Exploring a nanobody interface with a PcfJ domain-containing protein

The target, a PcfJ domain-containing protein from Mannheimia haemolytica: MMRLTKHFYLLSTSWSSPIDICYINEIEFQPLTTGQMLFDEGQRMRHCIFTYIDICSEGRYLAFSVKIANESATLGLIKHRGNWKIEQFRYACNIAVCEPMILAAAQKLCKLLNKQSALPQN

The starting nanobody, numbered sequentially along its chain: QVQLQESGGGLVQAGGSLRLSCAASGSTISDYNLGWYRQAPGKLRELVAAISRYGITFYADSVKGRFTISRDNAKNTVYLQMNSLKAEDTAVYYCNADYLSPGRHEDYWGQGTQVTVSS

Predicted starting complex, target first:
């Protein structure tokens, strides 16, 4: 009972993303905004991103499902002192994304998020 | 710094059971997310099971209902109980400890233990 209740609560937890699905250099960045989305990403990509649900719900981490032509990756951004930074960027099975053009797209996403954070919000 | 040491691997017949242990030293694991990964010959390393620092568990679909991850913080140890073993479970199994906070990410791996399931 308690474990099932905890599991259900975490999967149903949601948080907002400052940005919706976007495309940078023809790379799709889909924000993952629920515990269920993180769980499903971990299943599909064979990694443990769902263990970060709590830091995501606190607004300190934001994960994206990333599509790059025929590949998929997971991007994790961490908020440190008010600024988003790339924390991890991995293909399936935790293989690091190293391609300069793809990394540049992720950096551009960080700049968009940091620019939006500097604006007044209602 | 955390050092991780796996034990409990070996040869087992299909349908059998094994219990893997991973003893940690150098620091307590209570604040760490813990996991078991496996790598078969010619394949990429994949997550098998994970348990968060709050005790929330995850299992890959291929092992659900057969494997159970648990942690014993008093013994600084994480376990993987593997039941109803199949040939497809043959792999080197690795223990992982992960800690993420703003400005710090610690990720530790054991050396691995071989599990071989004979038909």
């Amino acid at each position: 009972m308690m474990r099932l209740t905890k599991h259900f609560y975490l999967l149903s937890t949601s948080w907002s993303s400052p940005i919706d699905i976007c495309y940078i250099n023809e790379i799709e960045f889909q924000p993952l905004t629920t515990g269920q989305m993180l769980f499903d990403e971990g299943q599909r990509m064979r990694h443990c991103i769902f263990t970060y649900i709590d830091i995501c719900s606190e607004g300190r981490y934001l994960a994206f499902s990333v599509k790059i032509a025929n590949e998929s990756a997971t991007l994790g951004l961490i908020k440190h002192r008010g600024n988003w930074k790339i924390e991890q960027f991995r293909y399936a099975c935790n293989i690091a994304v190293c391609e300069p053009m793809i990394l540049a797209a992720a950096q551009k996403l960080c700049k968009l998020l940091n620019k939006q954070s500097a604006l007044p919000q209602n | 710094q955390v050092q991780l040491q796996e034990s409990g691997g070996g040869l087992v017949q299909a349908g059998g059971s094994l219990r893997l242990s991973c003893a940690a030293s150098g620091s307590t694991i209570s604040d760490y997310n813990l996991g078991w990964y496996r790598q078969a010959p010619g394949k990429l390393r994949e997550l098998v099971a994970a348990i968060s620092r709050y005790g929330i568990t995850f299992y890959a679909d291929s092992v659900k209902g057969r494997f159970t991850i648990s942690r014993d913080n008093a013994k600084n140890t994480v376990y993987l109980q593997m039941n109803s073993l199949k040939a497809e479970d043959t792999a080197v199994y690795y223990c992982n400890a992960d800690y993420l906070s703003p400005g710090r990410h610690e990720d530790y791996w054991g050396q691995g233990t071989q599990v071989t399931v004979s038909s």

Every structure and binding outcome here comes from computation, and none has been measured.

1. Would N33V + Y54F + S101P hurt the binder's grip on the target? Yes, binding is predicted to weaken, and the starting design remains the incumbent. In that design, CDR1's N33 rests against target T51, CDR2's Y54 packs and hydrogen-bonds with target D54, and CDR3's S101 grazes target I78. The mutant has no reliable pose to inspect. Removing the tyrosine hydroxyl may cost a hydrogen bond, but the valine or the loop-stiffening proline could also be responsible.

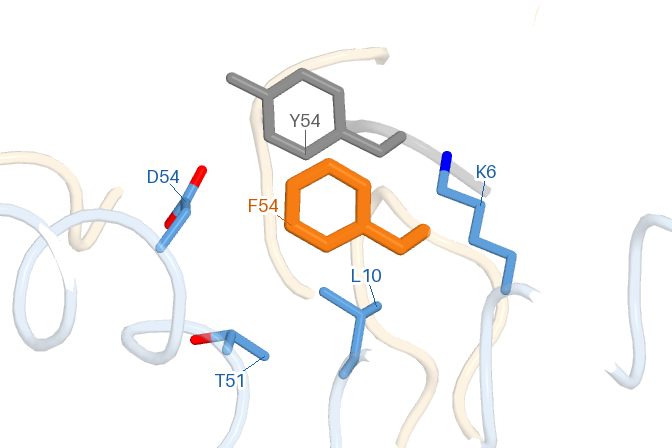
Y54F beside target K6, L10, T51 and D54, with the old side chain gray, the new one orange and target residues blue, as in all close-ups. Dashes in these pictures mark polar contacts in a single prediction; the text counts only contacts that most of the models share.

2. What is the expected affinity change for N33G + I56L? An increase, so this mutant becomes the incumbent. Glycine nearly gives up the contact with target T51. In CDR2, I56 lay against target K6 and L10, whereas L56 packs with H7, L10, L11 and F50 and hydrogen-bonds to H7 through its backbone. Binder Y54 also gains target L10 and binder P102 gains target I55, though framework E46 no longer packs against target R46. Leucine plausibly fits this largely hydrophobic patch better, but the glycine may contribute too.

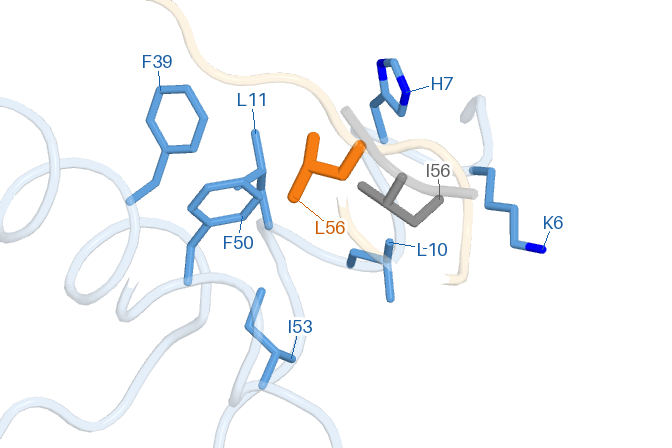
I56L among target K6, H7, L10, L11, F39, F50 and I53.

3. With A50S + Y54F + G55S in CDR2, would the binder hold the target more firmly? No, less firmly by prediction, and the incumbent stays. Serine 50 keeps alanine's contact with target F50, and serine 55 keeps glycine's backbone hydrogen bond to target H7. Binder F54 still lies against target K6, L10 and D54, but loses the hydrogen bond to D54 while gaining a backbone one to K6. Binder S52 picks up target T51. The missing hydroxyl is a reasonable suspect, though it is not tested alone.

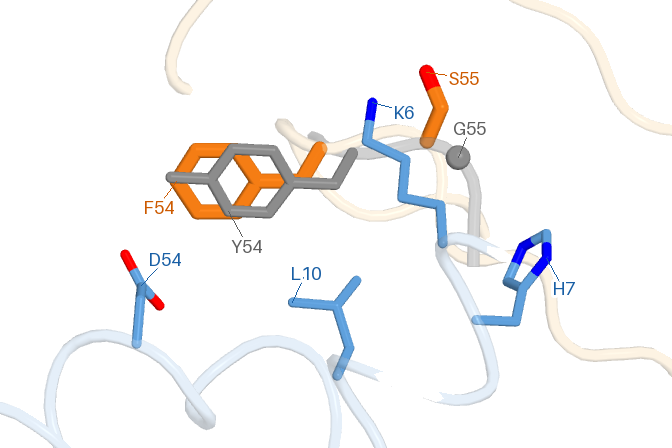
Y54F and G55S near target K6, H7, L10 and D54.

4. Should we worry that A50Y + L56I + D98V might wreck binding? Yes, predicted binding falls sharply, and the mutant is dropped without yielding a trustworthy pose. In the incumbent, little A50 sits against target F50, where a tyrosine may not fit. Isoleucine returns position 56 to its starting state, possibly giving up leucine's wider reach. In CDR3, valine's side chain cannot reproduce the hydrogen bond from D98 to target Y52. Any of these could contribute.

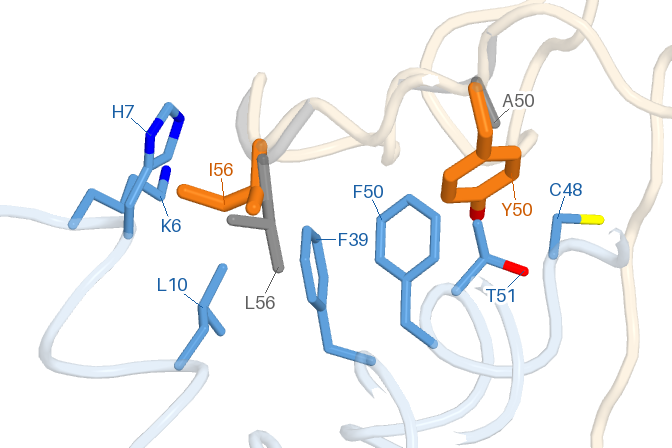
L56I and A50Y laid onto the incumbent's pose, with target K6, H7, L10, F39, C48, F50 and T51.

5. Is F58L + D98S + G103T better, worse or a tie? A predicted tie, which leaves the incumbent in place. In CDR2, leucine covers the same target residues as phenylalanine: F39, G42, Q43 and F50. Binder S98 loses aspartate's hydrogen bond and packing with target Y52 and merely brushes C48, while CDR3 position 103 stays peripheral, near target H80. Elsewhere, binder S52 gains target T51 and binder L47 loses target C48. The bond from position 98 thus looks dispensable here, unless another change compensates for it.

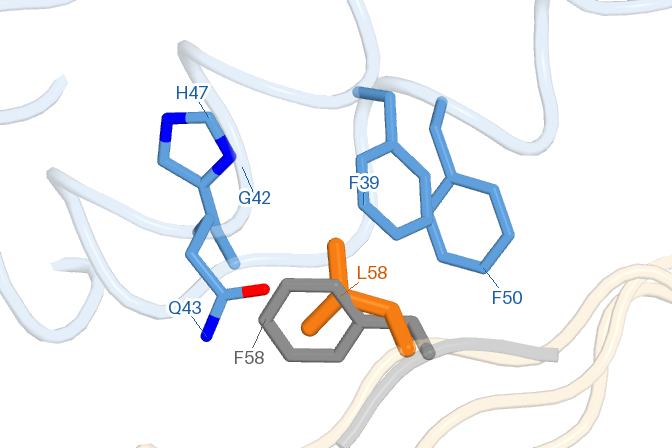
F58L against target F39, G42, Q43, H47 and F50.

6. Would D98V + P102D + H105L outcompete the incumbent for the target? No, it is predicted to lose badly, with no dependable pose. All these changes fall in CDR3. Binder D98 and H105 both hydrogen-bond to target Y52, and H105 also to E87, which hydrophobic side chains cannot do. Aspartate meanwhile replaces a rigid proline lying against target I55 and R60. Since the previous mutant manages without D98, the trouble may lie in valine itself, the other changes or their sum.

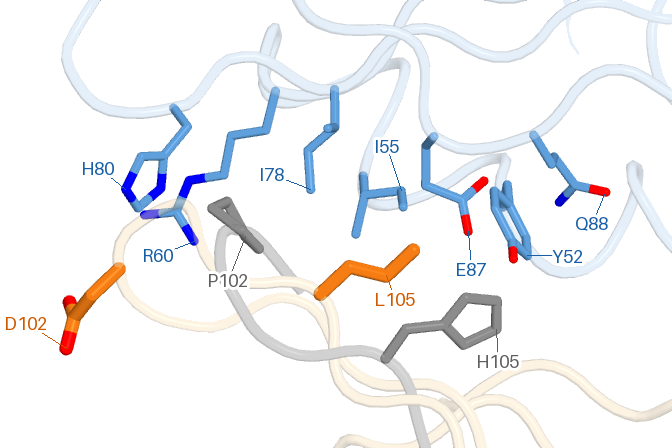
H105L and P102D with target Y52, I55, R60, I78, H80, E87 and Q88.

7. Would F58S + D98A + H105N loosen the binder's hold? Yes, greatly in the prediction, so it is discarded. No convincing complex emerges, leaving only the old contacts as a guide. Serine at 58 is probably too small and polar to cover target F39 and F50 as phenylalanine or leucine does. Alanine at 98 removes a hydrogen-bonding group, and asparagine at 105, though polar, may not reach target Y52 and E87 as histidine does.

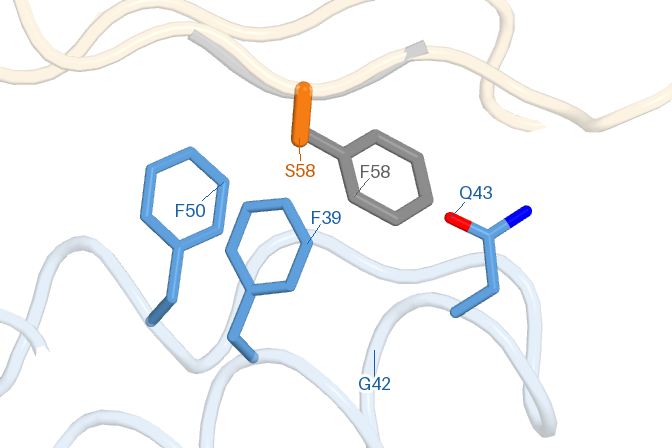
F58S laid onto the incumbent's pose, facing target F39, G42, Q43 and F50.

8. How is affinity expected to respond to Y54N + F58E + L100W? With a large decrease, and the incumbent stands. The mutant's placement is too uncertain to read. In the incumbent, CDR3's L100 nestles among target Y52, I55, Y61, I78 and E87, a pocket that tryptophan could overfill. Glutamate at 58 would bring charge to a mostly nonpolar surface, and asparagine at 54 lacks the ring that lies along target K6 and L10.

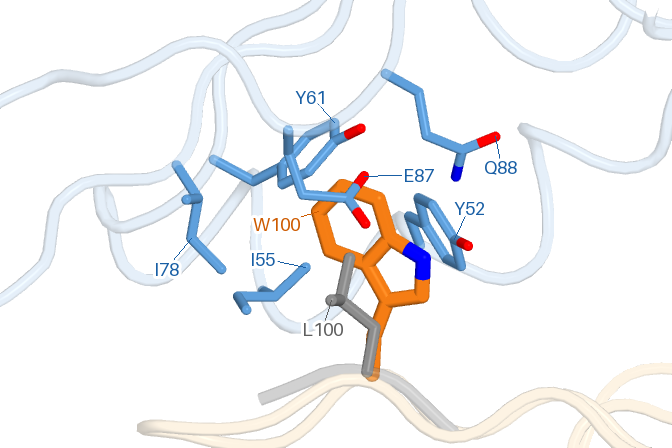
L100W laid onto the incumbent's pose, among target Y52, I55, Y61, I78, E87 and Q88.

9. Had CDR2 carried L56R + F58M + Y59K, would the binder have held on more tightly? No, its modelled hold is weaker and its pose unresolved, so nothing carries forward. Arginine would put a charge where binder L56 meets target L10, L11 and F50, which seems the likeliest problem. Methionine keeps position 58 hydrophobic, although more flexible. Binder Y59 bonds to target Q43 through its backbone, something lysine could in principle preserve.

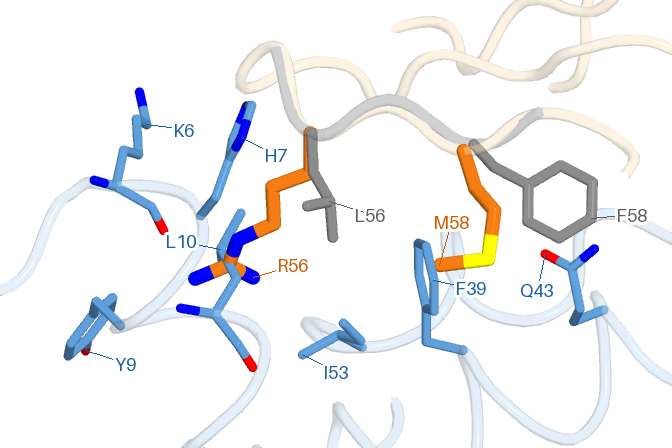
L56R and F58M laid onto the incumbent's pose, with target K6, H7, Y9, L10, F39, Q43 and I53.

10. Is there reason to fear for binding with S52E + Y54W + G55R? Yes, it is predicted to worsen greatly, and the mutant, lacking a credible pose, is set aside. Every change enlarges a CDR2 residue. Binder S52 just skims target F50 and T51, and G55 lies close enough to target H7 for a backbone hydrogen bond, so long charged side chains may crowd the loop. Tryptophan at 54 keeps an aromatic ring but lacks the hydroxyl that can engage target D54.

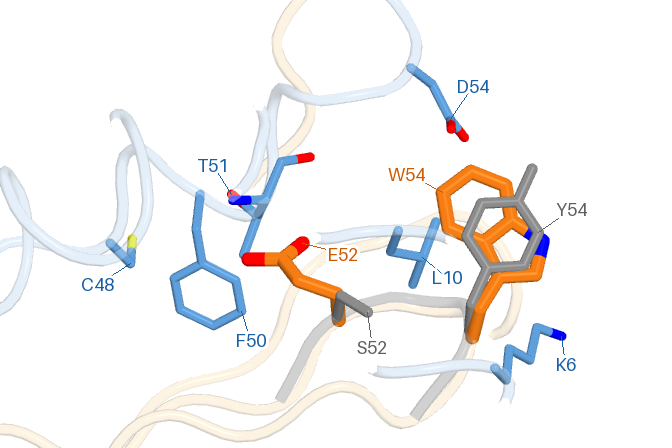
Y54W and S52E laid onto the incumbent's pose, near target K6, L10, C48, F50, T51 and D54.

11. How should we tag Y54D + P102W: better, worse or tie? Far worse, by prediction, and it is not kept. Without a settled pose, we can only reason from the incumbent. Aspartate at binder position 54 would face the target's own D54, replacing a hydrogen bond with likely charge repulsion. Tryptophan at 102 swaps the compact proline against target I55 and R60 for a bulky group, and may also change the shape of CDR3.

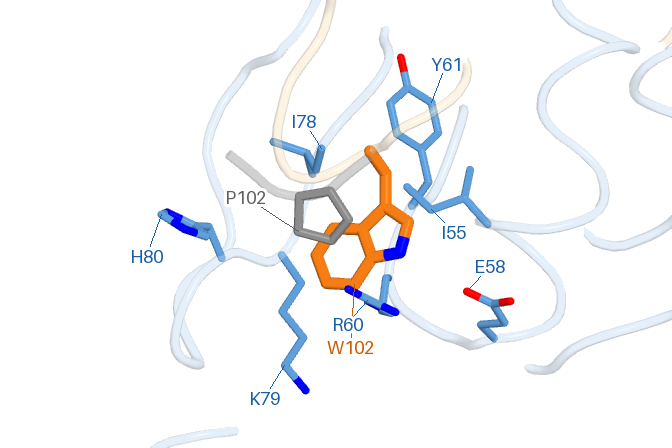
P102W laid onto the incumbent's pose, beside target I55, E58, R60, Y61, I78, K79 and H80.

12. Could Y54K + P102D beat the incumbent to the target? No, it is expected to lose by a wide margin. On paper the charges look complementary, with lysine near target D54 and aspartate near target R60, yet no reliable complex forms in the prediction. Lysine would also approach the positive target K6, and the changes surrender the ring packing of binder Y54 and P102. Shape may matter more at these sites than pairing charges.

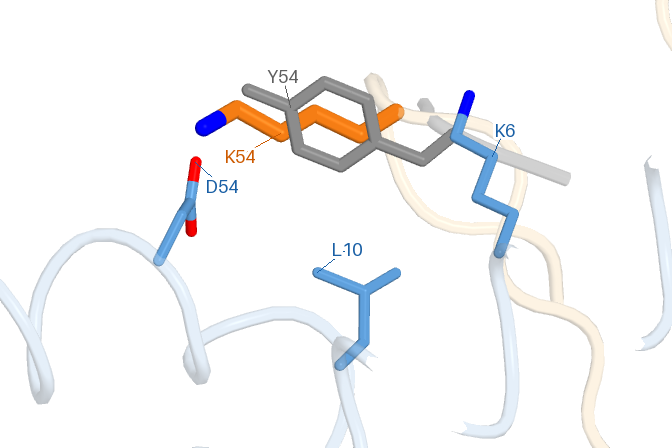
Y54K near target K6, L10 and D54.

13. Would F58I + L100Y damage the binder's grip? Yes, predicted binding drops steeply, no pose is well supported, and the incumbent remains. Leucine is tolerated at 58, but isoleucine branches closer to the backbone and may sit differently against target F39 and G42. Tyrosine at 100, like tryptophan earlier, may be too large for the pocket lined by target Y52, Y61 and I78. The two possibilities cannot be separated here.

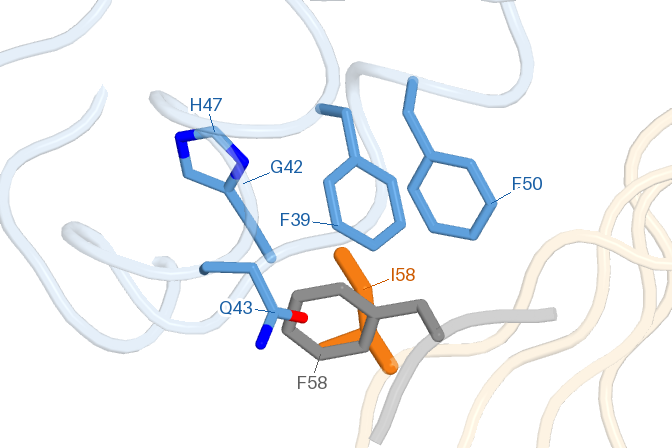
F58I facing target F39, G42, Q43, H47 and F50.

14. What affinity change should we expect from F58L + Y59S? A large predicted increase, making this the new incumbent. Binder L58 again packs with target F39, G42, Q43 and F50, and S59 retains the backbone hydrogen bond to Q43. Binder Y54 gains a backbone bond to target H7, while binder L56 loses its packing with target L10 and binder D61 its hydrogen bond to target Q43. These modest shifts do not explain so large a gain. F58L appeared earlier in a tie, but with different partners, so serine cannot take sole credit.

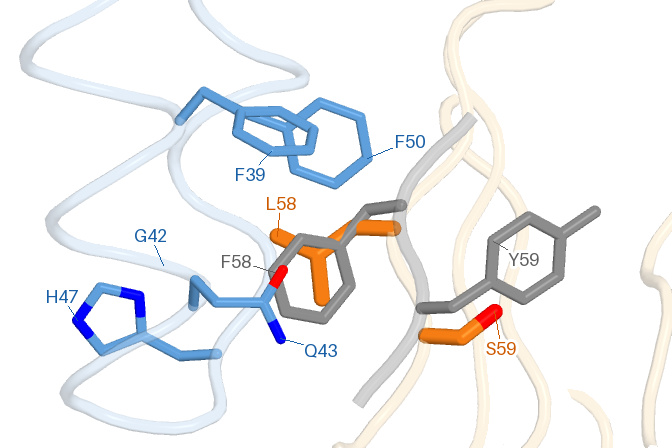
F58L and Y59S beside target F39, G42, Q43, H47 and F50.

15. Given R53K + G55T + S59G, would the binder cling more firmly? Yes, more firmly by prediction, and these CDR2 changes are kept. Binder R53 only grazes target D54 in the incumbent, whereas K53 forms a salt bridge with it. Threonine 55 hydrogen-bonds to target H7, where glycine did so through its backbone. Binder G59 preserves the backbone bond to target Q43 with no side chain at all. The salt bridge is a plausible source of the gain, though no change is isolated.

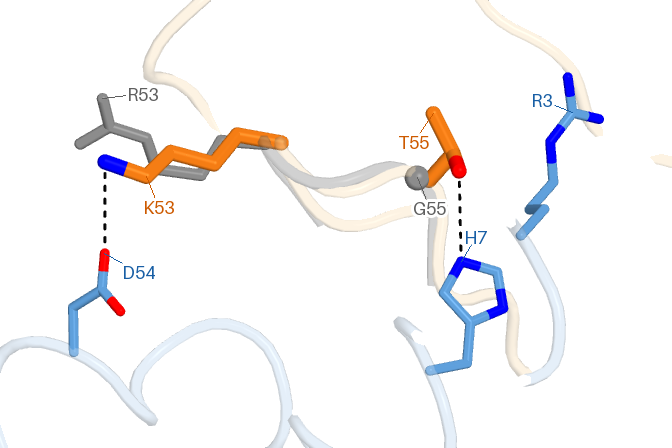
G55T and R53K with target R3, H7 and D54.

This last mutant is the best overall, with a confidently modelled interface and far better predicted binding than the start. It carries N33G + R53K + G55T + I56L + F58L + Y59G.

Its sequence: QVQLQESGGGLVQAGGSLRLSCAASGSTISDYGLGWYRQAPGKLRELVAAISKYTLTLGADSVKGRFTISRDNAKNTVYLQMNSLKAEDTAVYYCNADYLSPGRHEDYWGQGTQVTVSS

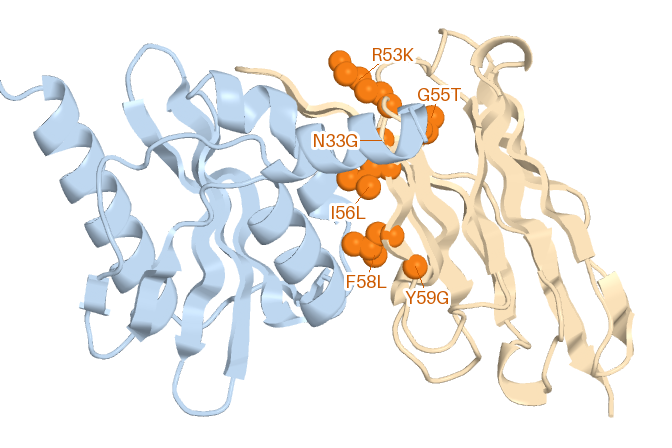
The whole final complex, with the target pale blue, the binder pale orange and side chains that differ from the start as orange spheres.

So what does this target want? The predictions favor a CDR2 with leucines at 56 and 58, covering the surface formed by target L10, L11, F39 and F50. Beside them they favor tyrosine at binder 54, whose ring packs along target K6 and L10 and whose hydroxyl can bond to target D54, and lysine at 53 to pair with that same aspartate. Threonine at 55 suits target H7. Binder position 59 reaches target Q43 through its backbone and does well with serine or glycine, while small A50 fits against target C48 and F50.

In CDR3, the predictions favor keeping L100 in the pocket around target Y52, I55, Y61 and I78, P102 against target I55 and R60, and H105 bonded to target Y52 and E87. Binder D98 also bonds to target Y52, although a mutant with serine there ties.

They disfavor mutants that replace Y54 or P102, put charge at 56 or 58, add large aromatics at 50 or 100, or crowd 52 and 55 with long charged side chains. Because every mutant combines changes, these preferences are inferences about each position, and real binding remains unknown.